# A nanobody against a PqqD family protein

A tyrosine, with its broad ring and polar tip, is the most distinctive residue of this site on a PqqD family protein from Ignavibacteriota. Around it lie a strand, a short loop and helices with both greasy and acidic side chains.

Target sequence, possibly one domain of the protein: MSTFFIPENLAVSDSGFLFLPNTGETFSLNEMGRVIFRMLQQKRSEEEIIAEICSEYQVDRSIVSRDVDDFVSQLKNYSLIKVA

Starting nanobody: QVQLVESGGGLVQAGGSLRLSCAASGRTLRRYGVGWFRQAPGKEREFVAAITSSVGIIYYADSVKGRFTISRDNAKNTVYLQMNSLKPEDTAVYYCAAGEETSRDIRSPEDYDYWGQGTQVTVSS

Modelled complex:
């Protein structure tokens, strides 16, 4: 049961722009990336996120699970989320 | 194998716009990171923009932020680079590149496995 949290210094816009003041790096998210990231901001677990997407978008669970796993891994790689 | 073909380059006046396409065949790009790089004569290849996988983090080089937009259309197996407010210094050969899902840094050309042949963009003053 992994719990994720958003770094306190990460600036996030409604359009999905992310800014890390410590490194000066900026990132953007595409549409589905913004949807998932908002759920992470609401402190939803990965399992809850997968379930919500499967329910709302009627997409096969194995595809959604893989896409979410890949996205979370990339967010961790670039220090855009942390594991509690 | 993935084969990448860029299109949409050409000659445009400063302030103008172009949209580059990177069409893939062989395999779907769904789980690939895709990047655009450019190289002007006598200069090193430089990163322009990239998107990780289908659900993705997007990066832009500082020199193109606010002017260029990368997007992906999985149904067409194609990635686009919309280039607005073009400047003469944007003149270069533009390359599309794809790296498998495990690419560690999509800004680094070393993390890309497949490359297109390039499309020339020339911006006149």
């Amino acid at each position: 049961m992994s719990t994720f949290f958003i770094p306190e210094n990460l600036a996030v816009s409604d359009s999905g722009f992310l800014f890390l003041p410590n490194t000066g790096e900026t990132f953007s998210l595409n549409e589905m990336g913004r949807v998932i990231f908002r759920m992470l901001q609401q402190k939803r677990s990965e399992e809850e996120i997968i379930a919500e997407i499967c329910s709302e978008y009627q997409v096969d669970r194995s595809i959604v699970s893989r896409d979410v796993d890949d996205f979370v891994s990339q967010l961790k790689n670039y220090s855009l989320i942390k594991v509690a | 194998q993935v084969q990448l073909v860029e299109s949409g380059g050409g000659l445009v006046q400063a302030g103008g716009s172009l949209r580059l396409s990177c069409a893939a065949s062989g395999r779907t790009l769904r789980r690939y990171g895709v990047g655009w790089f450019r190289q002007a004569p006598g200069k090193e290849r430089e990163f322009v923009a990239a998107i990780t996988s289908s659900v993705g983090i997007i990066y832009y080089a500082d020199s193109v932020k606010g002017r260029f937009t990368i997007s992906r259309d999985n149904a067409k197996n194609t990635v686009y680079l919309q280039m607005n407010s073009l400047k003469p210094e944007d003149t270069a050969v533009y390359y599309c590149a794809a790296g498998e899902e495990t690419s560690r840094d999509i800004r680094s050309p070393e993390d890309y496995d497949y490359w297109g042949q390039g499309t020339q963009v020339t911006v006149s003053s």

The structures here are predictions, and every verdict on binding is computed from them rather than measured. Each mutant is built on and compared with the incumbent, the best design so far. Numbering is sequential along each chain, and all edits are in the nanobody.

## CDR2, the hydrophobic patch and neighbouring loops

Thr52Ser with Ser103Leu is predicted to weaken binding sharply. In CDR2, Thr52 rests against the target's Gln74, and serine lacks its methyl group, while Ser103 in CDR3 has no steady partner. The mutant has no reliable placement on the target, so the cause is unclear.

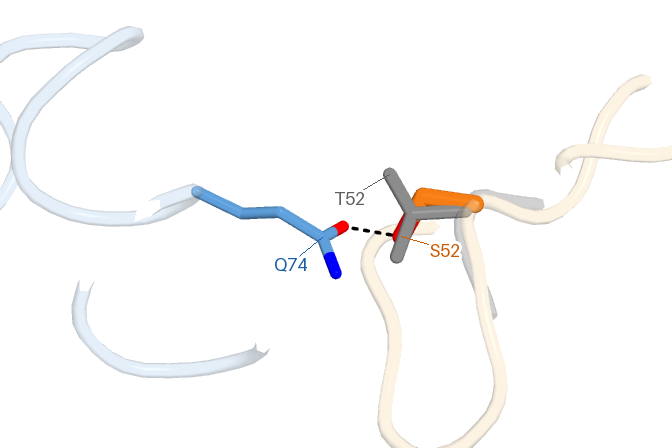
Thr52Ser beside the target's Gln74, with the old side chain gray, the new one orange and target residues blue. These views use one predicted model apiece and draw its polar contacts as dashes; a bond that most other predictions lack is treated as absent in the text.

Ile57Thr with Asp105Ser makes the modelled interaction much weaker. Ile57 in CDR2 lies against the target's Phe27, Phe71, Gln74, Leu75 and Leu80, whereas Asp105 in CDR3 only grazes the target's Tyr78. No dependable pose emerges, plausibly because a small, polar threonine suits that greasy patch poorly.

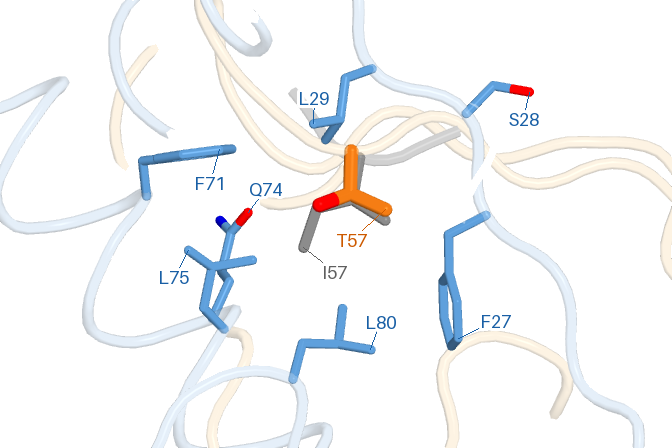
Ile57Thr with the target's Phe27, Phe71, Leu75 and Leu80.

With Ile57Leu, Ser103Leu and Ile106Tyr, the modelled interface deteriorates badly. Leucine keeps position 57 hydrophobic but moves its branch point, and tyrosine adds bulk where CDR3's Ile106 makes a backbone hydrogen bond with the target's Tyr78. The binding mode becomes uncertain, and the three effects cannot be separated.

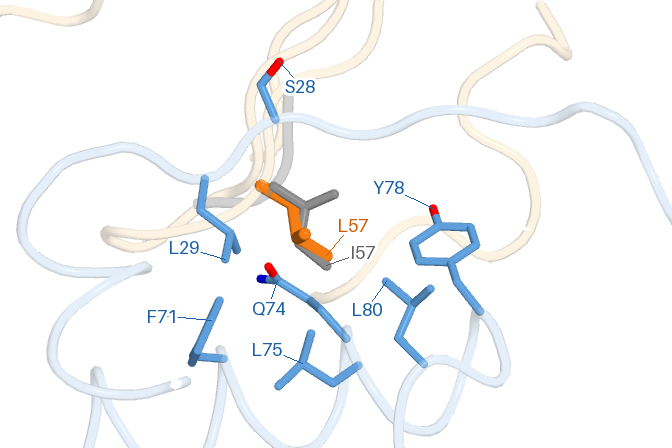
Ile57Leu among the target's Leu29, Phe71, Leu75 and Tyr78.

Gly56Arg with Asp105Glu is predicted to weaken binding greatly. Gly56 in CDR2 hydrogen-bonds through its backbone to the target's loop residue Asn30, and so close an approach may leave no room for arginine. The other edit lengthens a peripheral acid, and the mutant finds no convincing pose.

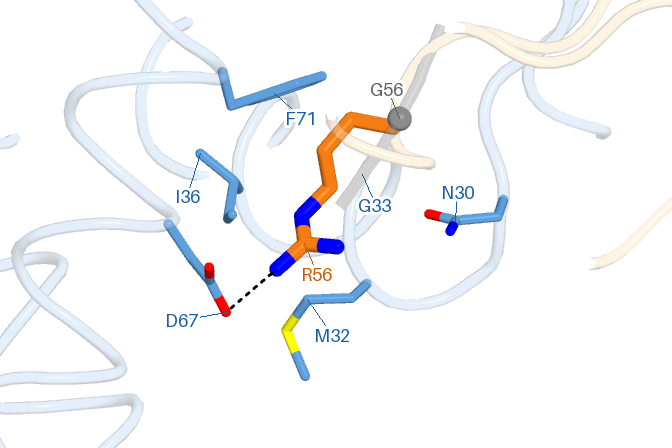
Gly56Arg near the target's Asn30, Met32, Asp67 and Phe71.

Arg31Gln, Thr52Gln and Arg104Tyr leave the modelled interaction far weaker. Arg31 in CDR1 forms a salt bridge with the target's Asp70, which neutral glutamine cannot do. The other edits alter the residue against the target's Gln74 and a CDR3 residue with backbone hydrogen bonds to the target's Asn77 and Tyr78. The new arrangement is unresolved.

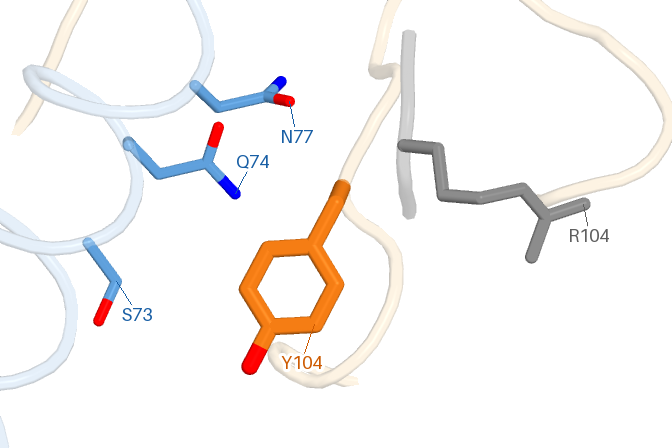
Arg104Tyr beside the target's Ser73, Gln74 and Asn77.

The modelled interface also deteriorates severely with Arg30Gly, Arg31Gln and Ile57Phe. The two CDR1 arginines pair with the target's Asp67 and Asp70, so both salt-bridging charges go just as a rigid ring replaces isoleucine at the hydrophobic patch. Either change could explain the lack of a trustworthy pose.

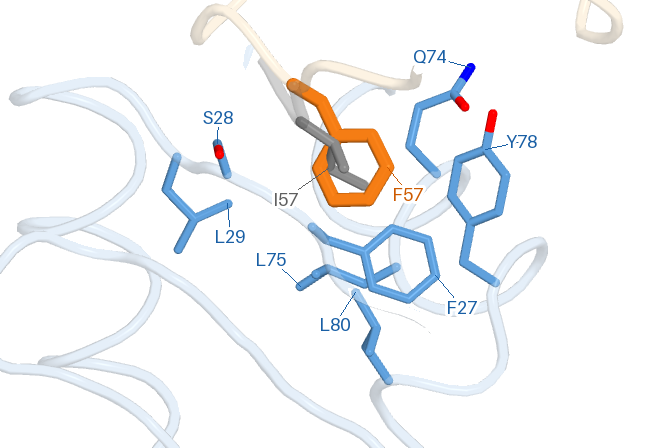
Ile57Phe with the target's Phe27, Leu29, Leu75 and Tyr78.

## The strand and the adjoining loop

Ile58Val with Ile106Thr is predicted to weaken binding considerably. Ile58 in CDR2 pairs its backbone with the target's strand at Ser28 and lies against the target's Ser28 and Asn30. Valine may cover less of that surface, while threonine makes position 106 smaller and polar. Without a settled pose, neither edit can be singled out.

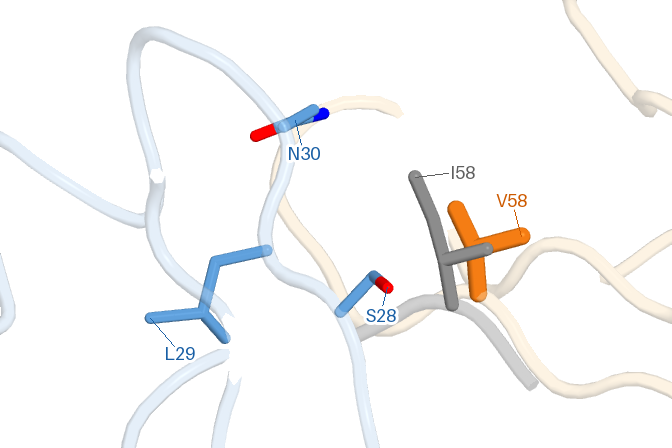
Ile58Val alongside the target's Ser28, Leu29 and Asn30.

Under Gly56Lys, Ile57Val and Arg107Met, the modelled interaction gets much weaker. These edits put a long side chain beside the target's Asn30, shorten the residue on the hydrophobic patch, and remove the CDR3 charge that pairs with the target's Glu25. All are plausible costs, but the mutant's placement is too uncertain to tell.

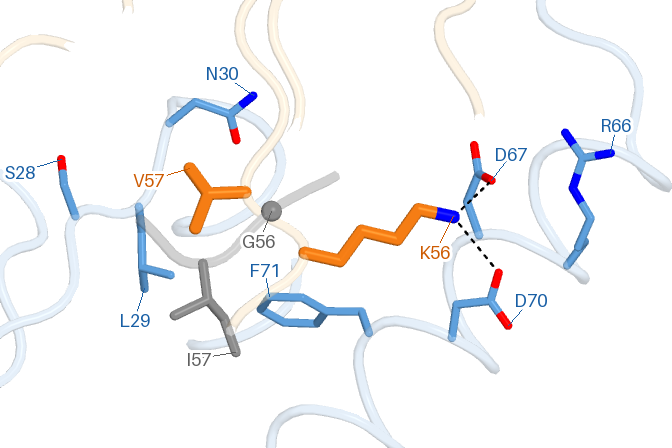
Ile57Val and Gly56Lys with the target's Leu29, Asn30, Asp67 and Phe71.

Val55Ile, Ile58Met and Ser103Pro are predicted to strengthen binding, and this mutant becomes the incumbent. Like valine, Ile55 in CDR2 sits against the target's Met32, Asp67 and Phe71; it gives up the target's Ile36 but gains a backbone hydrogen bond to Asn30. Flexible Met58 keeps the strand pairing and also reaches the target's Leu29. Pro103 adds a backbone hydrogen bond to the target's Tyr78, perhaps by steadying CDR3.

Elsewhere, the nanobody's Thr52, Ser53 and Ser54 gain contacts with the target's Tyr78, Gln74 and Asp70 respectively, while its Arg31 loses the salt bridge to Asp70. The three edits share the credit.

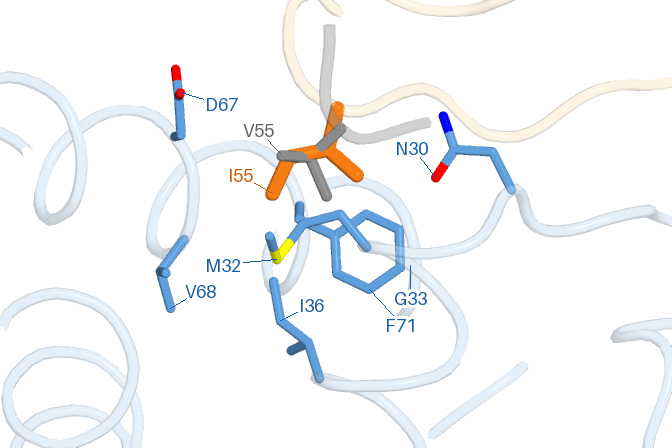
Val55Ile among the target's Asn30, Met32, Ile36, Asp67 and Phe71.

Ile55Asn with Glu101Arg makes the modelled interface deteriorate steeply. Asparagine brings a polar amide to the spot against the target's Met32 and Phe71, which probably prefers hydrocarbon. Reversing the charge of CDR3's Glu101, near the target's Asp70, looks helpful on paper, yet the pair yields no reliable pose.

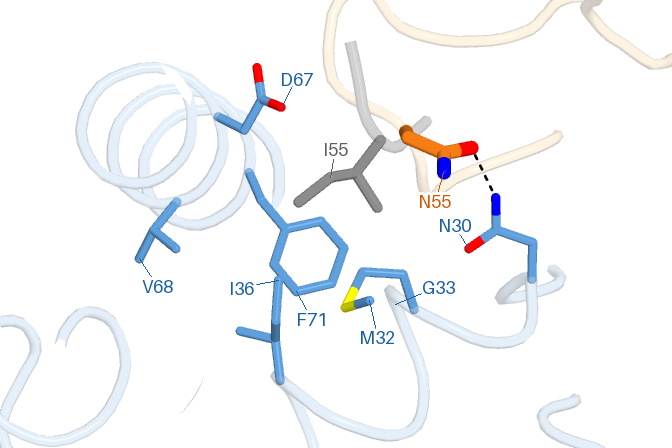
Ile55Asn with the target's Met32, Ile36, Asp67 and Phe71.

With Ser54Asn and Met58Ile, the modelled interaction gets weaker. Ser54 in CDR2 hydrogen-bonds to the target's Asp70, whereas asparagine bonds to the target's Asp67 and, through its backbone, Asn30. Ile58 keeps the strand pairing but loses packing against the target's Ser28 and Leu29. The nanobody's Thr52 also leaves the target's Tyr78, although Arg31 regains its salt bridge. This fits a benefit from methionine's reach without isolating it.

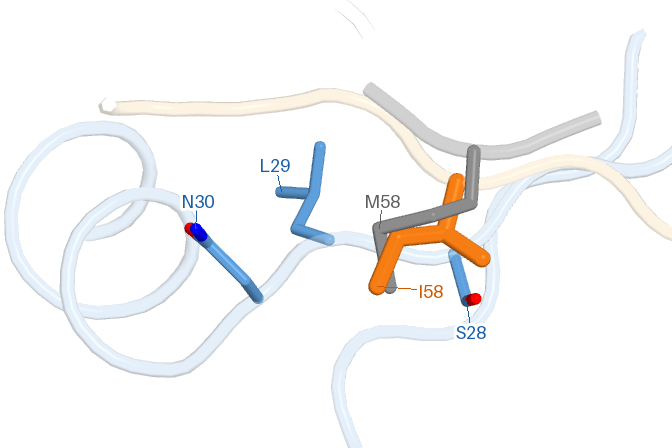
Met58Ile beside the target's Ser28, Leu29 and Asn30.

## CDR1 and the target's helices

Arg31His with Ile57Leu is predicted to weaken binding substantially. Histidine removes a like-charge encounter with the target's Arg66, lies against that residue and hydrogen-bonds to the target's Asp70. Leu57 keeps the target's Phe27 and Leu75 but trades Leu29, Phe71 and Gln74 for Tyr78 and Leu80. The nanobody's Thr52, Ser53 and Ser54 lose their recently gained contacts, suggesting that CDR2 sits differently and that shape matters at position 57.

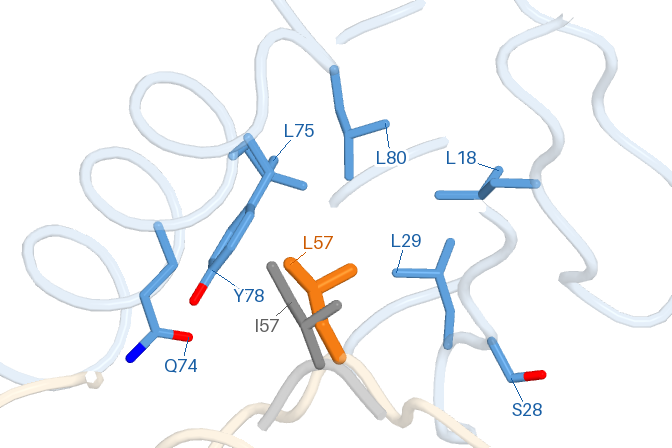
Ile57Leu among the target's Leu29, Gln74, Leu75, Tyr78 and Leu80.

Arg30Leu with Arg104Lys leaves the modelled interaction far weaker. Leucine cannot replace the salt bridge from Arg30 to the target's Asp67, while Arg104 now only brushes the target's Asn77. The lost bridge is the likelier cause, though no firm pose confirms it.

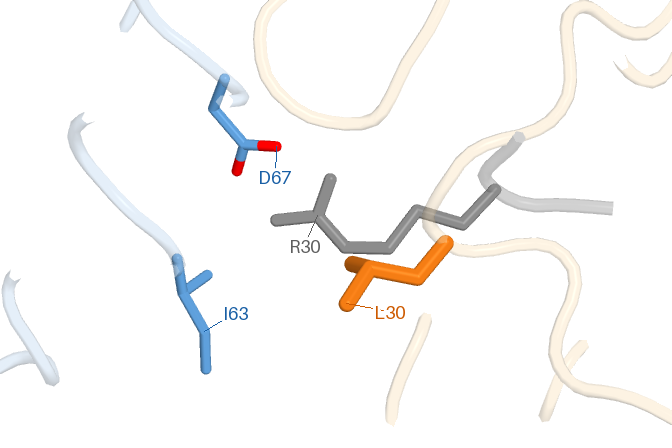
Arg30Leu near the target's Ile63 and Asp67.

For Ile55Glu with Thr102Lys, the modelled interface deteriorates markedly. Glutamate puts a negative charge where isoleucine meets the target's Met32, Phe71 and acidic Asp67, probably a poor match. Lysine adds length and charge where CDR3's Thr102 rests on the target's Gln74. The mutant cannot be placed with confidence.

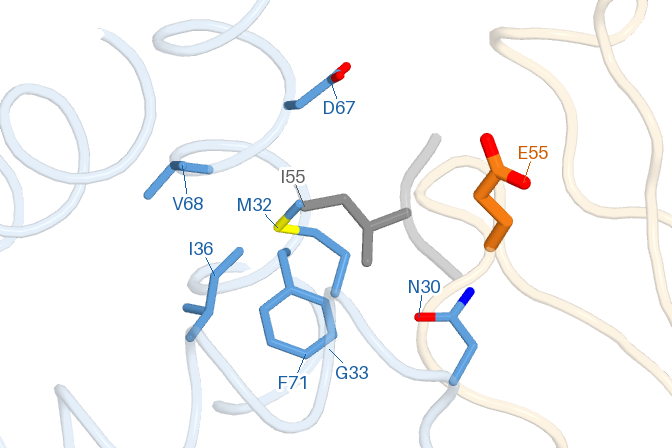
Ile55Glu, laid onto the earlier design's pose, with the target's Met32, Asp67 and Phe71.

Arg30Lys with Arg107Asp is predicted to weaken binding drastically. Lysine keeps the charge facing the target's Asp67 but lacks arginine's forked hydrogen-bonding head. Aspartate sets an acid where Arg107 pairs with the target's Glu25. Both salt bridges may suffer, but the pose is too doubtful to show it.

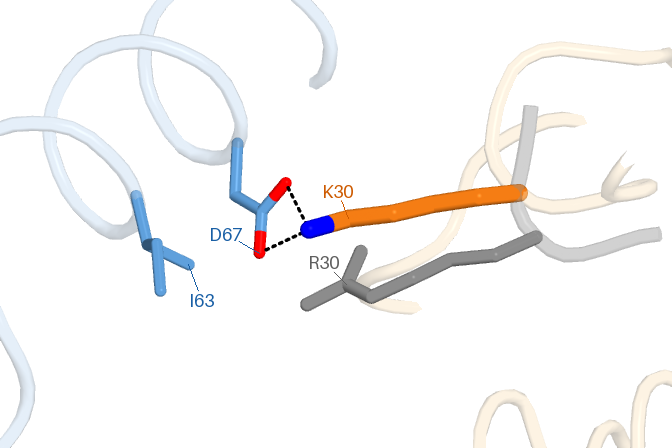
Arg30Lys near the target's Ile63 and Asp67.

## CDR3 and the target's Tyr78

With Ile106Phe and Pro109Glu, the modelled interaction gets stronger, and both edits pass into the incumbent. Ile106 only skims the target's Tyr78, phenylalanine lightly meets that residue and Gln74, and position 109 in CDR3 has no steady contact before or after. These contacts hardly explain the gain, which may be indirect. The nanobody's Arg31 recovers its salt bridge to the target's Asp70, and Ile57 picks up the target's Tyr78 as Thr52 loses it.

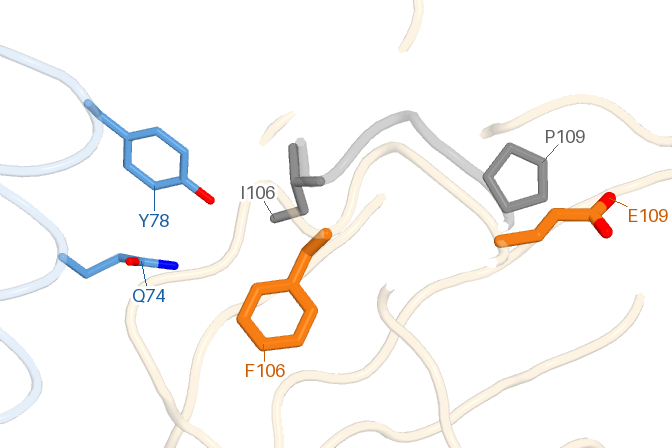
Ile106Phe and Pro109Glu with the target's Gln74 and Tyr78.

Gly33Ser with Asp105Pro improves the modelled interface, and both are carried forward. Position 33 in CDR1 makes no steady contact as either residue. Asp105 has a backbone hydrogen bond to the target's Tyr78, whereas proline lies against both Tyr78 and the target's Phe27, and the nanobody's Thr52 returns to Tyr78. A nonpolar ring probably suits these aromatic side chains better than an acid does, though the serine may contribute.

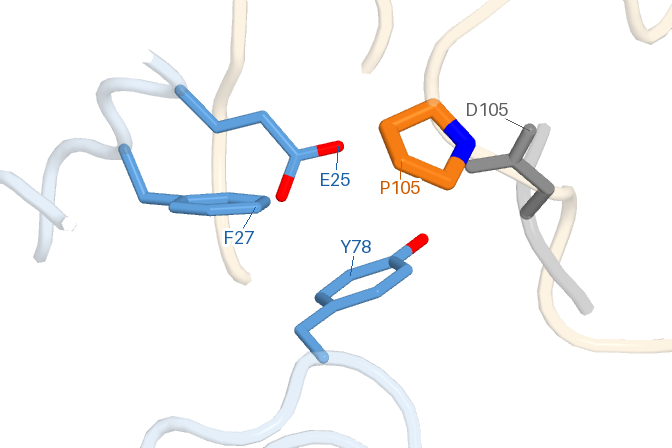
Asp105Pro, with the old binder laid onto the new pose, beside the target's Glu25, Phe27 and Tyr78.

## The whole interface

This incumbent is the best design overall, with a confidently modelled interface and far stronger predicted binding than the starting nanobody. It carries Gly33Ser, Val55Ile, Ile58Met, Ser103Pro, Asp105Pro, Ile106Phe and Pro109Glu.

Final nanobody: QVQLVESGGGLVQAGGSLRLSCAASGRTLRRYSVGWFRQAPGKEREFVAAITSSIGIMYYADSVKGRFTISRDNAKNTVYLQMNSLKPEDTAVYYCAAGEETPRPFRSEEDYDYWGQGTQVTVSS

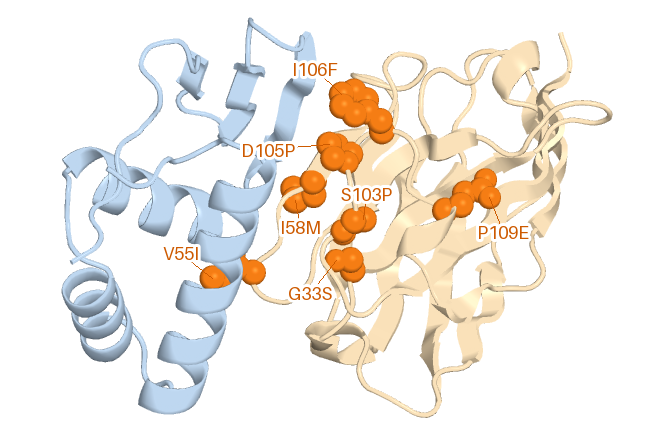
The final complex, with the target pale blue, the nanobody pale orange and side chains that differ from the start as orange spheres.

## What this target wants

The predictions favor a hydrophobic CDR2 core: isoleucine at 55 against the target's Met32 and Phe71, and isoleucine at 57 against its Phe27, Leu29, Phe71, Leu75 and Tyr78. They favor glycine at 56, and methionine at 58 with its backbone paired to the target's Ser28.

Around that core, they favor small hydroxyl side chains at 52 to 54 for the target's Gln74 and Asp70, and arginines at 30 and 31 for its Asp67 and Asp70. Prolines at 103 and 105 and the nanobody's unedited Tyr59 engage the target's Tyr78.

The models argue against polar or acidic residues at 55, long basic ones at 56, any tested replacement of Ile57, and giving up the CDR1 arginines. Since every mutant combines edits, these preferences are inferences rather than isolated effects.